# A nanobody against a GIY-YIG nuclease family protein

The surface covered by this nanobody is an acidic helix and the nearby N-terminal segment of its target, a GIY-YIG nuclease family protein from Saprospirales. All structures and binding outcomes here come from computation, and none has been measured.

Target sequence, possibly a single domain: MGLKVDRIYYSANEEAPNEGFTDVVVVLENGKQYIAAFFTYDHVMERRHQHLLNRQKCEGAYFWRKNMVLVEGCNLDVIREVVQCLIDEGEFLEAFEKI

Starting nanobody: QVQLVETGGGLVQTGGSLRLSCKASGRTESILSVGWFRQAPGKERDFVAKIGRILGRTTYADSVKGRFTISRDNASNMVYLLMNNLKPEDTAVYYCAALTGVVGNSRTPENYDYWGQGTQVTVSS

A model of the two together, with the target as the first chain:
């Protein structure tokens, strides 16, 4: 695996930690950039409940987002470790979209 | 800076057990993962096991799966390697190492930023 990460950005939106969702940008040392949408398991379950109540998304039968990664939390420490896990498992380029 | 100190090495018979300890000090909040590596005479350092500081996820080399267990105590900044059913081929100097950035391969020793001095494990037949 030849990937080496220069830096990780995520939305500075104050709502992200409370809502359990953030877009994450990973910048490699060669300048290439990748993006994925990070959701907490709790956030997805709450959105499913709302879809059921509002009769959306086939009454909550599914939740999806392009390049979605489910995580225990959206704080930087968790995101960094998850990105390392994805890289170690060879899953990073499938999970993240090049931008 | 991060400092790492290994303890627990020694001489043990085939089939025996040892527990290695790695004490981290300094800027330990900067650690992403702690890994154990080993180096036999005339060989390169080989990956043994790794544990993440936040999520506690573990990874093992195939040669030690089912025999070795890596664990941690974040409150004391300790990482342990319990080695069971030891074999002569496990004889090596064992090193703990700290990874502080996201890298392309966390099983590669060259990507680790900080290293302990090493502790000798010798398994006799």
């Amino acid at each position: 695996m030849g990937l080496k990460v220069d830096r990780i950005y995520y939305s500075a939106n104050e709502e992200a930690p409370n809502e359990g969702f953030t877009d994450v940008v990973v910048v490699l040392e060669n300048g290439k950039q990748y993006i994925a949408a990070f959701f907490t398991y709790d956030h997805v379950m709450e959105r499913r409940h709302q879809h059921l109540l509002n009769r959306q998304k086939c009454e909550g039968a599914y939740f999806w987002r392009k390049n979605m990664v489910l995580v225990e939390g959206c704080n930087l420490d968790v995101i960094r470790e998850v990105v390392q896990c994805l890289i170690d498992e060879g899953e990073f380029l499938e999970a993240f979209e090049k931008i | 800076q991060v400092q790492l100190v290994e303890t627990g090495g020694g001489l043990v018979q085939t089939g025996g057990s040892l527990r290695l300890s790695c004490k981290a000090s300094g800027r330990t909040e900067s650690i992403l993962s702690v890994g154990w590596f080993r180096q036999a005479p005339g060989k390169e350092r080989d990956f043994v096991a790794k544990i993440g500081r936040i999520l506690g996820r573990t990874t093992y080399a195939d040669s030690v799966k089912g025999r070795f267990t890596i664990s941690r105590d974040n409150a004391s900044n300790m990482v342990y390697l319990l080695m069971n059913n030891l074999k002569p081929e496990d004889t090596a100097v064992y090193y703990c190492a700290a990874l502080t950035g996201v890298v392309g391969n966390s099983r590669t020793p060259e990507n680790y930023d900080y290293w302990g001095q090493g502790t000798q494990v010798t398994v006799s037949s």

Numbering runs sequentially along each chain, without an antibody scheme. The target helix presents D77, V78, R80, E81, Q84 and D88. The binder meets it with L32 of CDR1 and with CDR2, where K50 and R53 form salt bridges to target D88 and D77. CDR3 spans the helix and N-terminal L3 and V5.

Each design is made from the reference, the best design so far, and compared with it. Substitutions are always in the binder.

## Design 1: G52I

G52, in CDR2, only grazes target E81. Against the reference, the G52I variant loses heavily on predicted affinity and is dropped. It has no reliable pose. Isoleucine branches at its β-carbon, and bulk so near the backbone may fit poorly here.

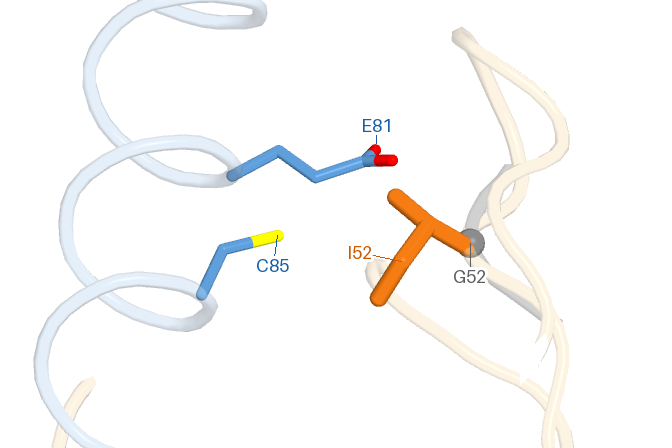
G52I overlaid on the reference pose near target E81 and C85, with the old side chain gray, the new one orange and target residues blue. These views use one predicted model apiece and draw its polar contacts as dashes; some don't hold up in repeat predictions, and the text doesn't count them.

## Design 2: L32Y and S106R

L32 rests against target R80, E81 and Q84, while S106, in CDR3, lies against Q84 and hydrogen-bonds to D88. The predicted change in binding is a large decrease, and neither substitution is kept. The complex cannot be placed with confidence. Both replacements are larger and could crowd the helix, but their effects cannot be separated.

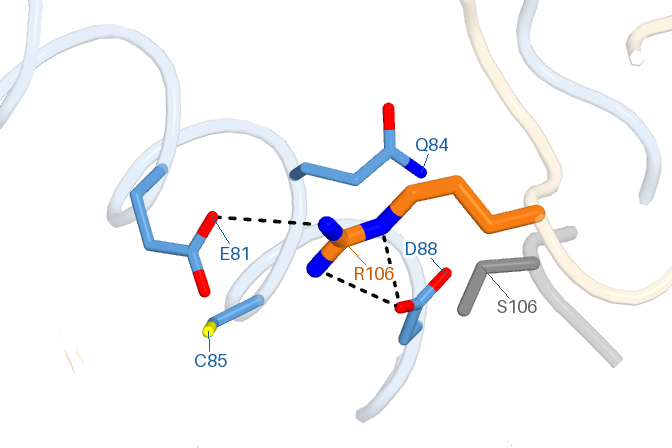
S106R near target E81, Q84, C85 and D88.

## Design 3: G56L

G56, in CDR2, makes only glancing contact with target E81. G56L has essentially no effect on predicted binding, so the reference stands. The leucine also barely reaches E81, although binder I54 now packs against that residue. Position 56 probably lies too far out for a hydrophobic side chain to be usefully buried.

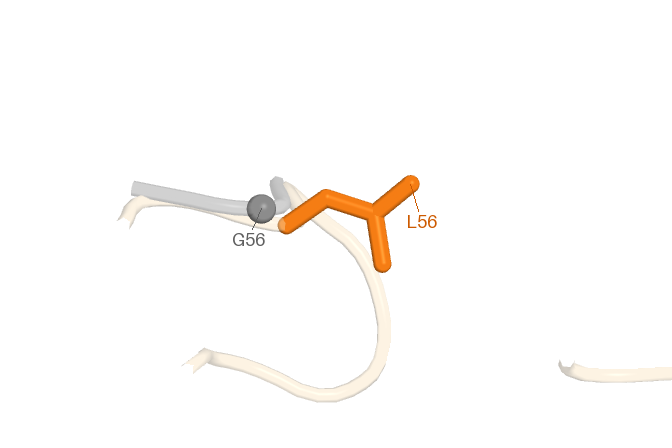
G56L, with no target residue close enough to be drawn.

## Design 4: I54L and G104P

I54 leans on target D77 and hydrogen-bonds through its backbone to E81. G104, in CDR3, forms a backbone-to-backbone hydrogen bond with target L3. Built from the reference, this variant is predicted to be the weaker binder and is set aside. Its pose is uncertain. Proline lacks an amide hydrogen and restricts the backbone, which could disrupt the pairing with L3, though I54L may also contribute.

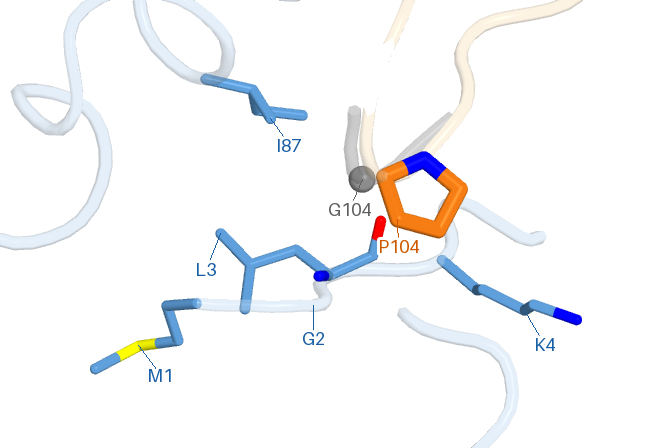
G104P near target M1, L3, K4 and I87.

## Design 5: L55G and G104P

L55, in CDR2, packs against target V78 and E81 and makes a backbone hydrogen bond to E81, while G104 pairs with target L3. Against the reference, the variant loses on predicted affinity and is discarded. Again there is no dependable pose. Glycine removes a side chain that covered the helix. The proline shared with design 4 is also suspect, but is never tested alone.

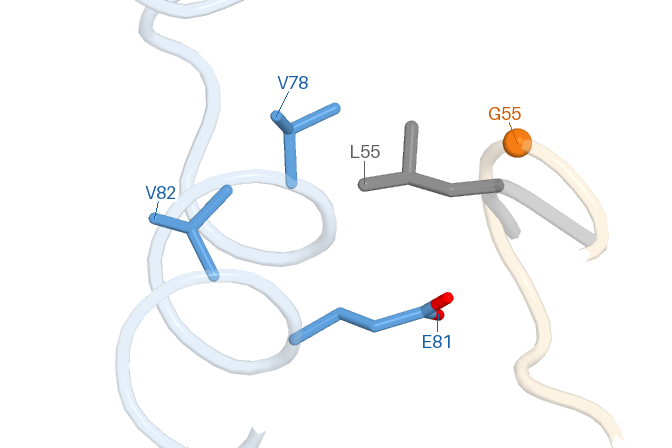
L55G overlaid on the reference pose near target V78, E81 and V82.

## Design 6: G52L

G52 has no side chain and scarcely meets target E81. The computed change in binding for G52L is an increase, and this design becomes the reference. L52 now packs against E81, as does binder I54, while binder S106 loses its packing on Q84. Leucine probably fills space beside the aliphatic part of the glutamate. It branches one carbon farther out than isoleucine, which may explain why the two isomers fare so differently.

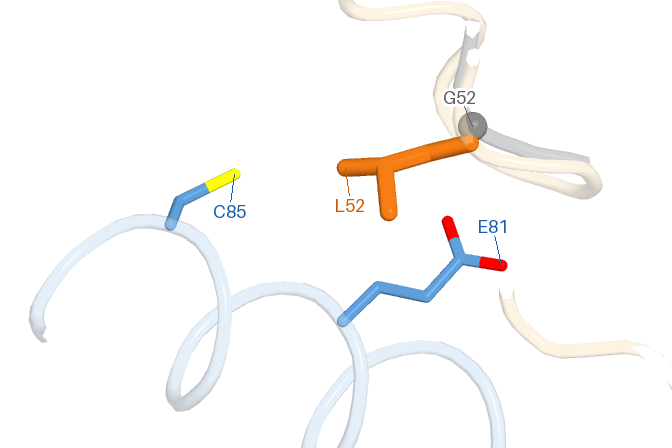
G52L near target E81 and C85.

## Design 7: L55N and G101S

L55 contacts target E81 through packing and a backbone hydrogen bond. G101, in CDR3, brushes target R80 and Q84. Together, L55N and G101S are predicted to weaken binding greatly and are not retained. No trustworthy pose emerges. Polar asparagine may be a poor replacement for leucine against the helix, although this pair does not isolate it.

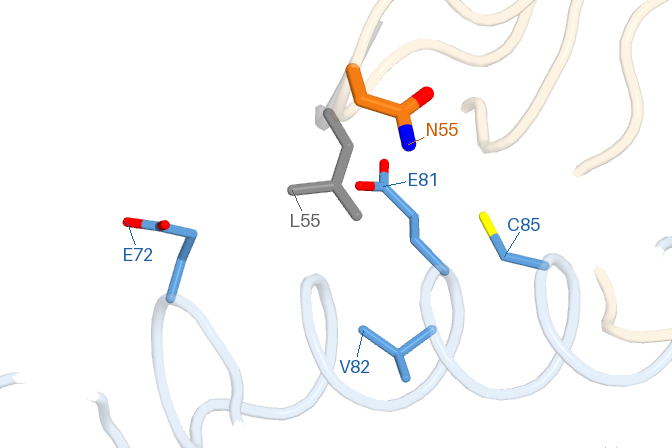
L55N near target E72, E81, V82 and C85.

## Design 8: V102W and V103E

In CDR3, V102 sits among target V5, R80 and Q84 and pairs its backbone with V5. V103 touches target K4 and makes a backbone hydrogen bond to Q84. This variant of the reference is expected to be a much weaker binder and is dropped. Its placement is unresolved. Tryptophan may overfill the space between the helix and the N-terminal segment, and glutamate brings negative charge to an already acidic target.

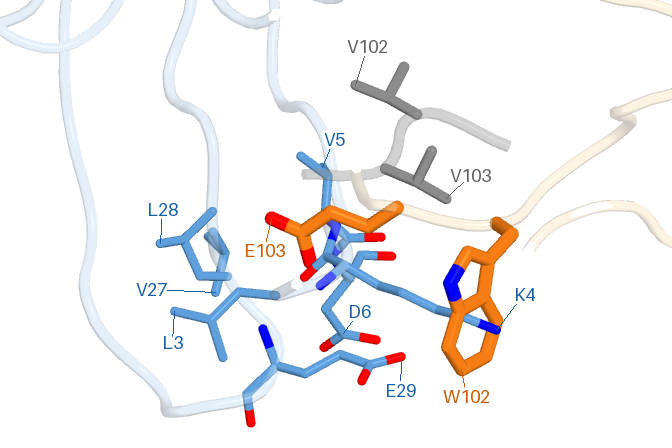
V102W and V103E overlaid on the reference pose near target L3, K4, V5 and D6.

## Design 9: L52K and S106K

L52 lies against target E81, and S106 hydrogen-bonds to target D88. Against the reference, the double lysine variant loses by a wide margin on predicted affinity, and the reference is unchanged. The model finds no convincing pose. Lysines might seem suited to these acidic neighbors, but burying a charge is costly unless it pairs precisely. Either substitution could be responsible.

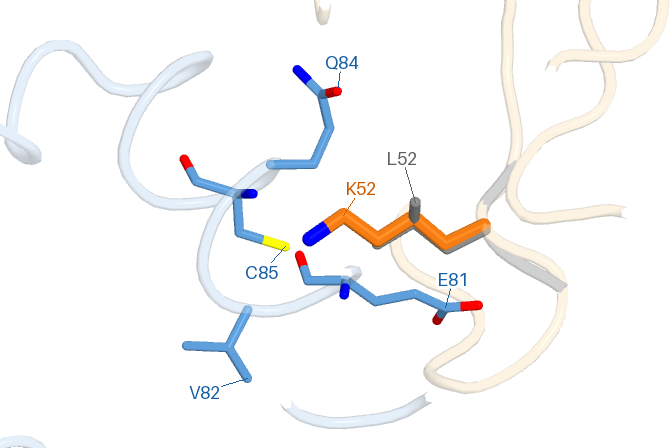
L52K overlaid on the reference pose near target E81, V82, Q84 and C85.

## Design 10: R53W

R53 forms a salt bridge with target D77 and a backbone hydrogen bond to E81. The modelled change in binding for R53W is a large decrease, so arginine stays. The variant lacks a credible pose. A rigid, neutral indole probably suits this acidic spot less well than a flexible, positive side chain.

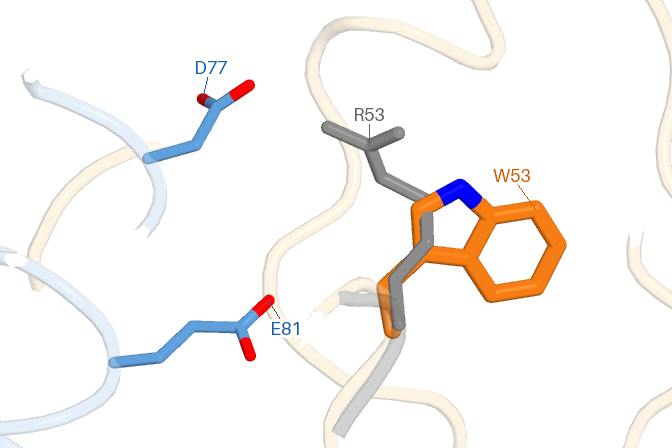
R53W overlaid on the reference pose near target D77 and E81.

## Design 11: V102Y

V102 nestles against target V5, R80 and Q84, with its backbone bonded to V5. V102Y sharply weakens predicted binding and is rejected. No pose is well supported. With only this position changed, the result suggests that the site is too tight for a large aromatic ring, consistent with design 8.

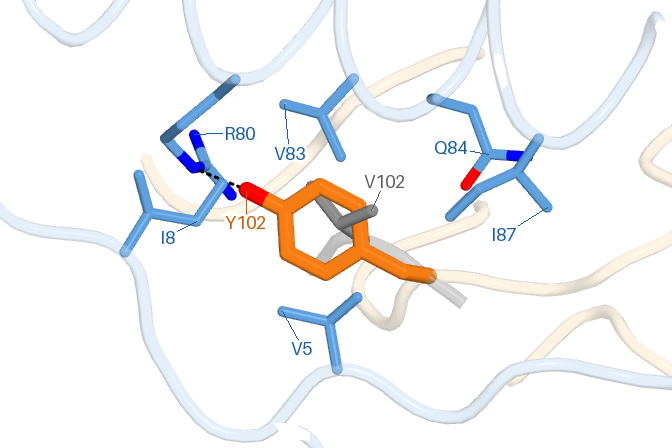
V102Y near target V5, I8, R80, V83, Q84 and I87.

## Design 12: L52R and N111E

L52 packs against target E81, whereas N111, in CDR3, hardly touches target K4. Made from the reference, this variant is by far the weaker binder in the prediction and is not kept. Its pose is again in doubt. As in design 9, a charge at position 52 may spoil nonpolar packing, but a second substitution clouds the comparison.

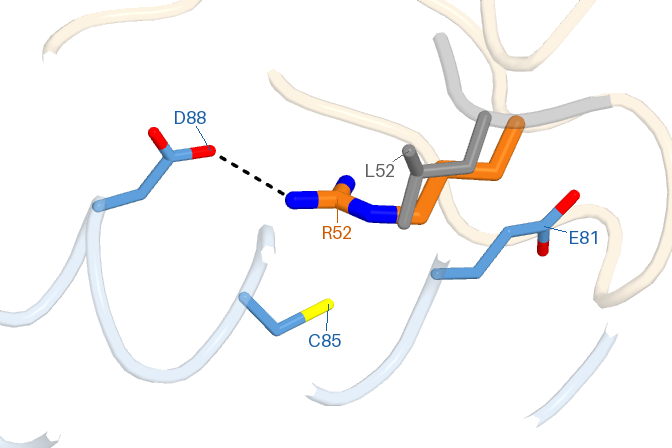
L52R near target E81, C85 and D88.

## Design 13: L52F and V102I

L52 rests on target E81, and V102 on target V5, R80 and Q84. Against the reference, the variant wins on predicted affinity, and both substitutions are carried forward.

F52 extends along the helix to Q84 and C85 as well as E81. I102 keeps the valine's contacts, including the backbone bond to V5, and adds V83. Elsewhere, binder R57 gains a salt bridge with target E72, and binder S106 gains packing on Q84 and a backbone hydrogen bond to D88. A flat ring and one extra carbon plausibly fill their respective sites more completely, though neither can be credited alone.

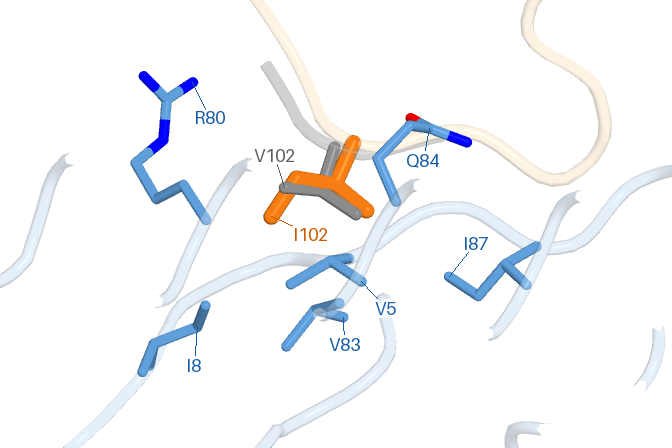
V102I near target V5, I8, R80, V83, Q84 and I87.

## Design 14: R53S and L55I

R53 pairs with target D77, and L55 packs against target E72, V78 and E81. Both backbones hydrogen-bond to E81. The predicted change in binding is a large decrease, and the pair is discarded.

The backbone bonds survive, but S53 loses the salt bridge and I55 packs only against E81. Binder R57 switches from target E72 to E89, and binder S106 loses its Q84 packing and backbone bond to D88. The shorter reach of both new side chains may let the binder shift along the helix.

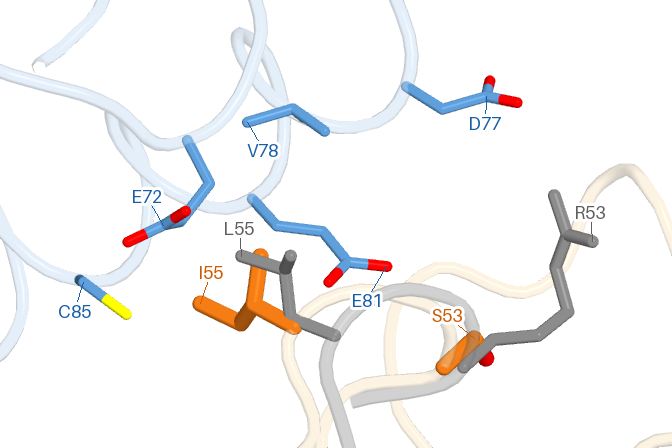
R53S and L55I near target E72, D77, V78, E81 and C85.

## Design 15: R57S

R57, in CDR2, forms a salt bridge with E72 in a target loop. R57S weakens predicted binding, so arginine is retained. Serine makes no lasting contact with the target, and new packing of binder V103 on target K4 apparently does not compensate. The long, positive side chain seems useful at this acidic edge.

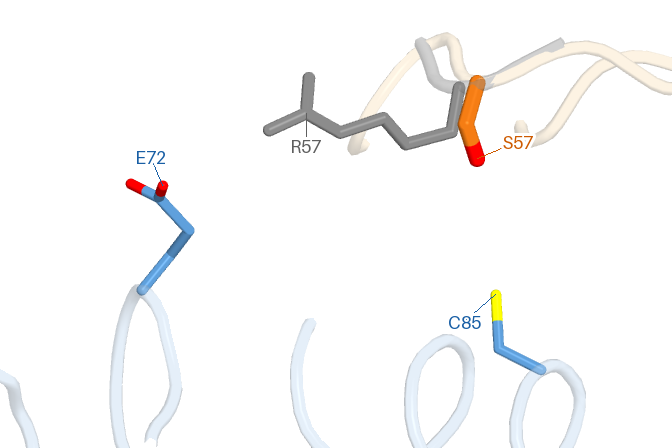
R57S near target E72 and C85.

## Design 16: G101S and R107E

G101 skims target R80 and Q84, while R107, also in CDR3, forms a salt bridge with target E89. Built from the reference, this variant is predicted to be the stronger binder and takes its place.

S101 only brushes K4 and Q84, and E107 has no persistent target contact. Binder I102 gains packing on target I8, but binder R53 loses its salt bridge with D77. These contacts do not readily explain the gain, and neither substitution is isolated.

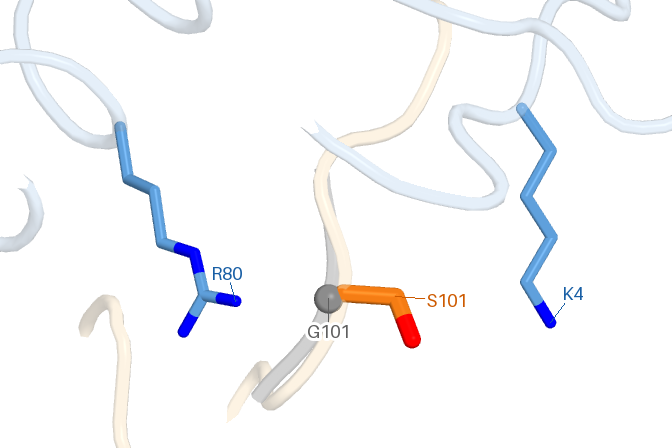
G101S near target K4 and R80.

## What the target wants from a binder

Design 16 is the best overall, carrying G52F, G101S, V102I and R107E. Its predicted binding is far better than that of the starting nanobody, and its modelled interface is moderately confident.

Final sequence: QVQLVETGGGLVQTGGSLRLSCKASGRTESILSVGWFRQAPGKERDFVAKIFRILGRTTYADSVKGRFTISRDNASNMVYLLMNNLKPEDTAVYYCAALTSIVGNSETPENYDYWGQGTQVTVSS

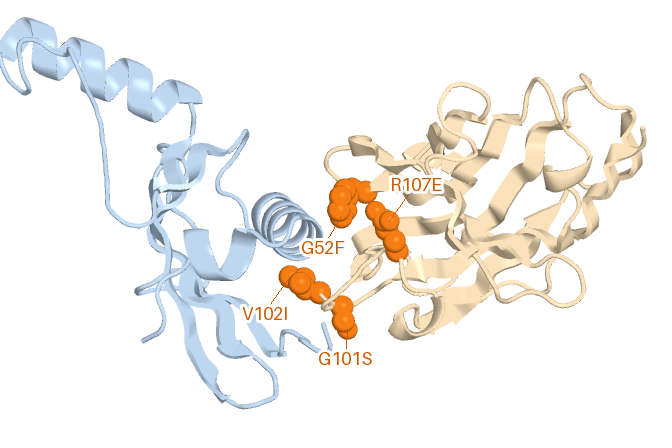
The final complex, with the target pale blue, the binder pale orange and side chains that differ from the start as orange spheres.

The predictions favor closely fitted hydrophobic side chains along the target helix. Binder position 52 suits leucine or phenylalanine against target E81, and position 102 suits valine or isoleucine between target V5 and the helix. Binder L32, I54 and L55 complete this packing.

The favored designs also preserve backbone hydrogen bonds, from binder residues 53 to 55 to target E81 and from binder residues 102 to 104 to target V5, Q84 and L3. Around them, binder K50 and a small, polar S106 engage target D88, and binder R57 reaches target E72. Arginine remains preferred at binder position 53, even without its salt bridge in the final model.

The predictions argue against isoleucine at binder position 52, tryptophan at 53, serine at 57 and large aromatics at 102. Paired substitutions suggest, less firmly, avoiding positive charges at 52 and 106, proline at 104 and replacement of L55. Although the surface is acidic, adding positive charge appears less useful than matching its shape.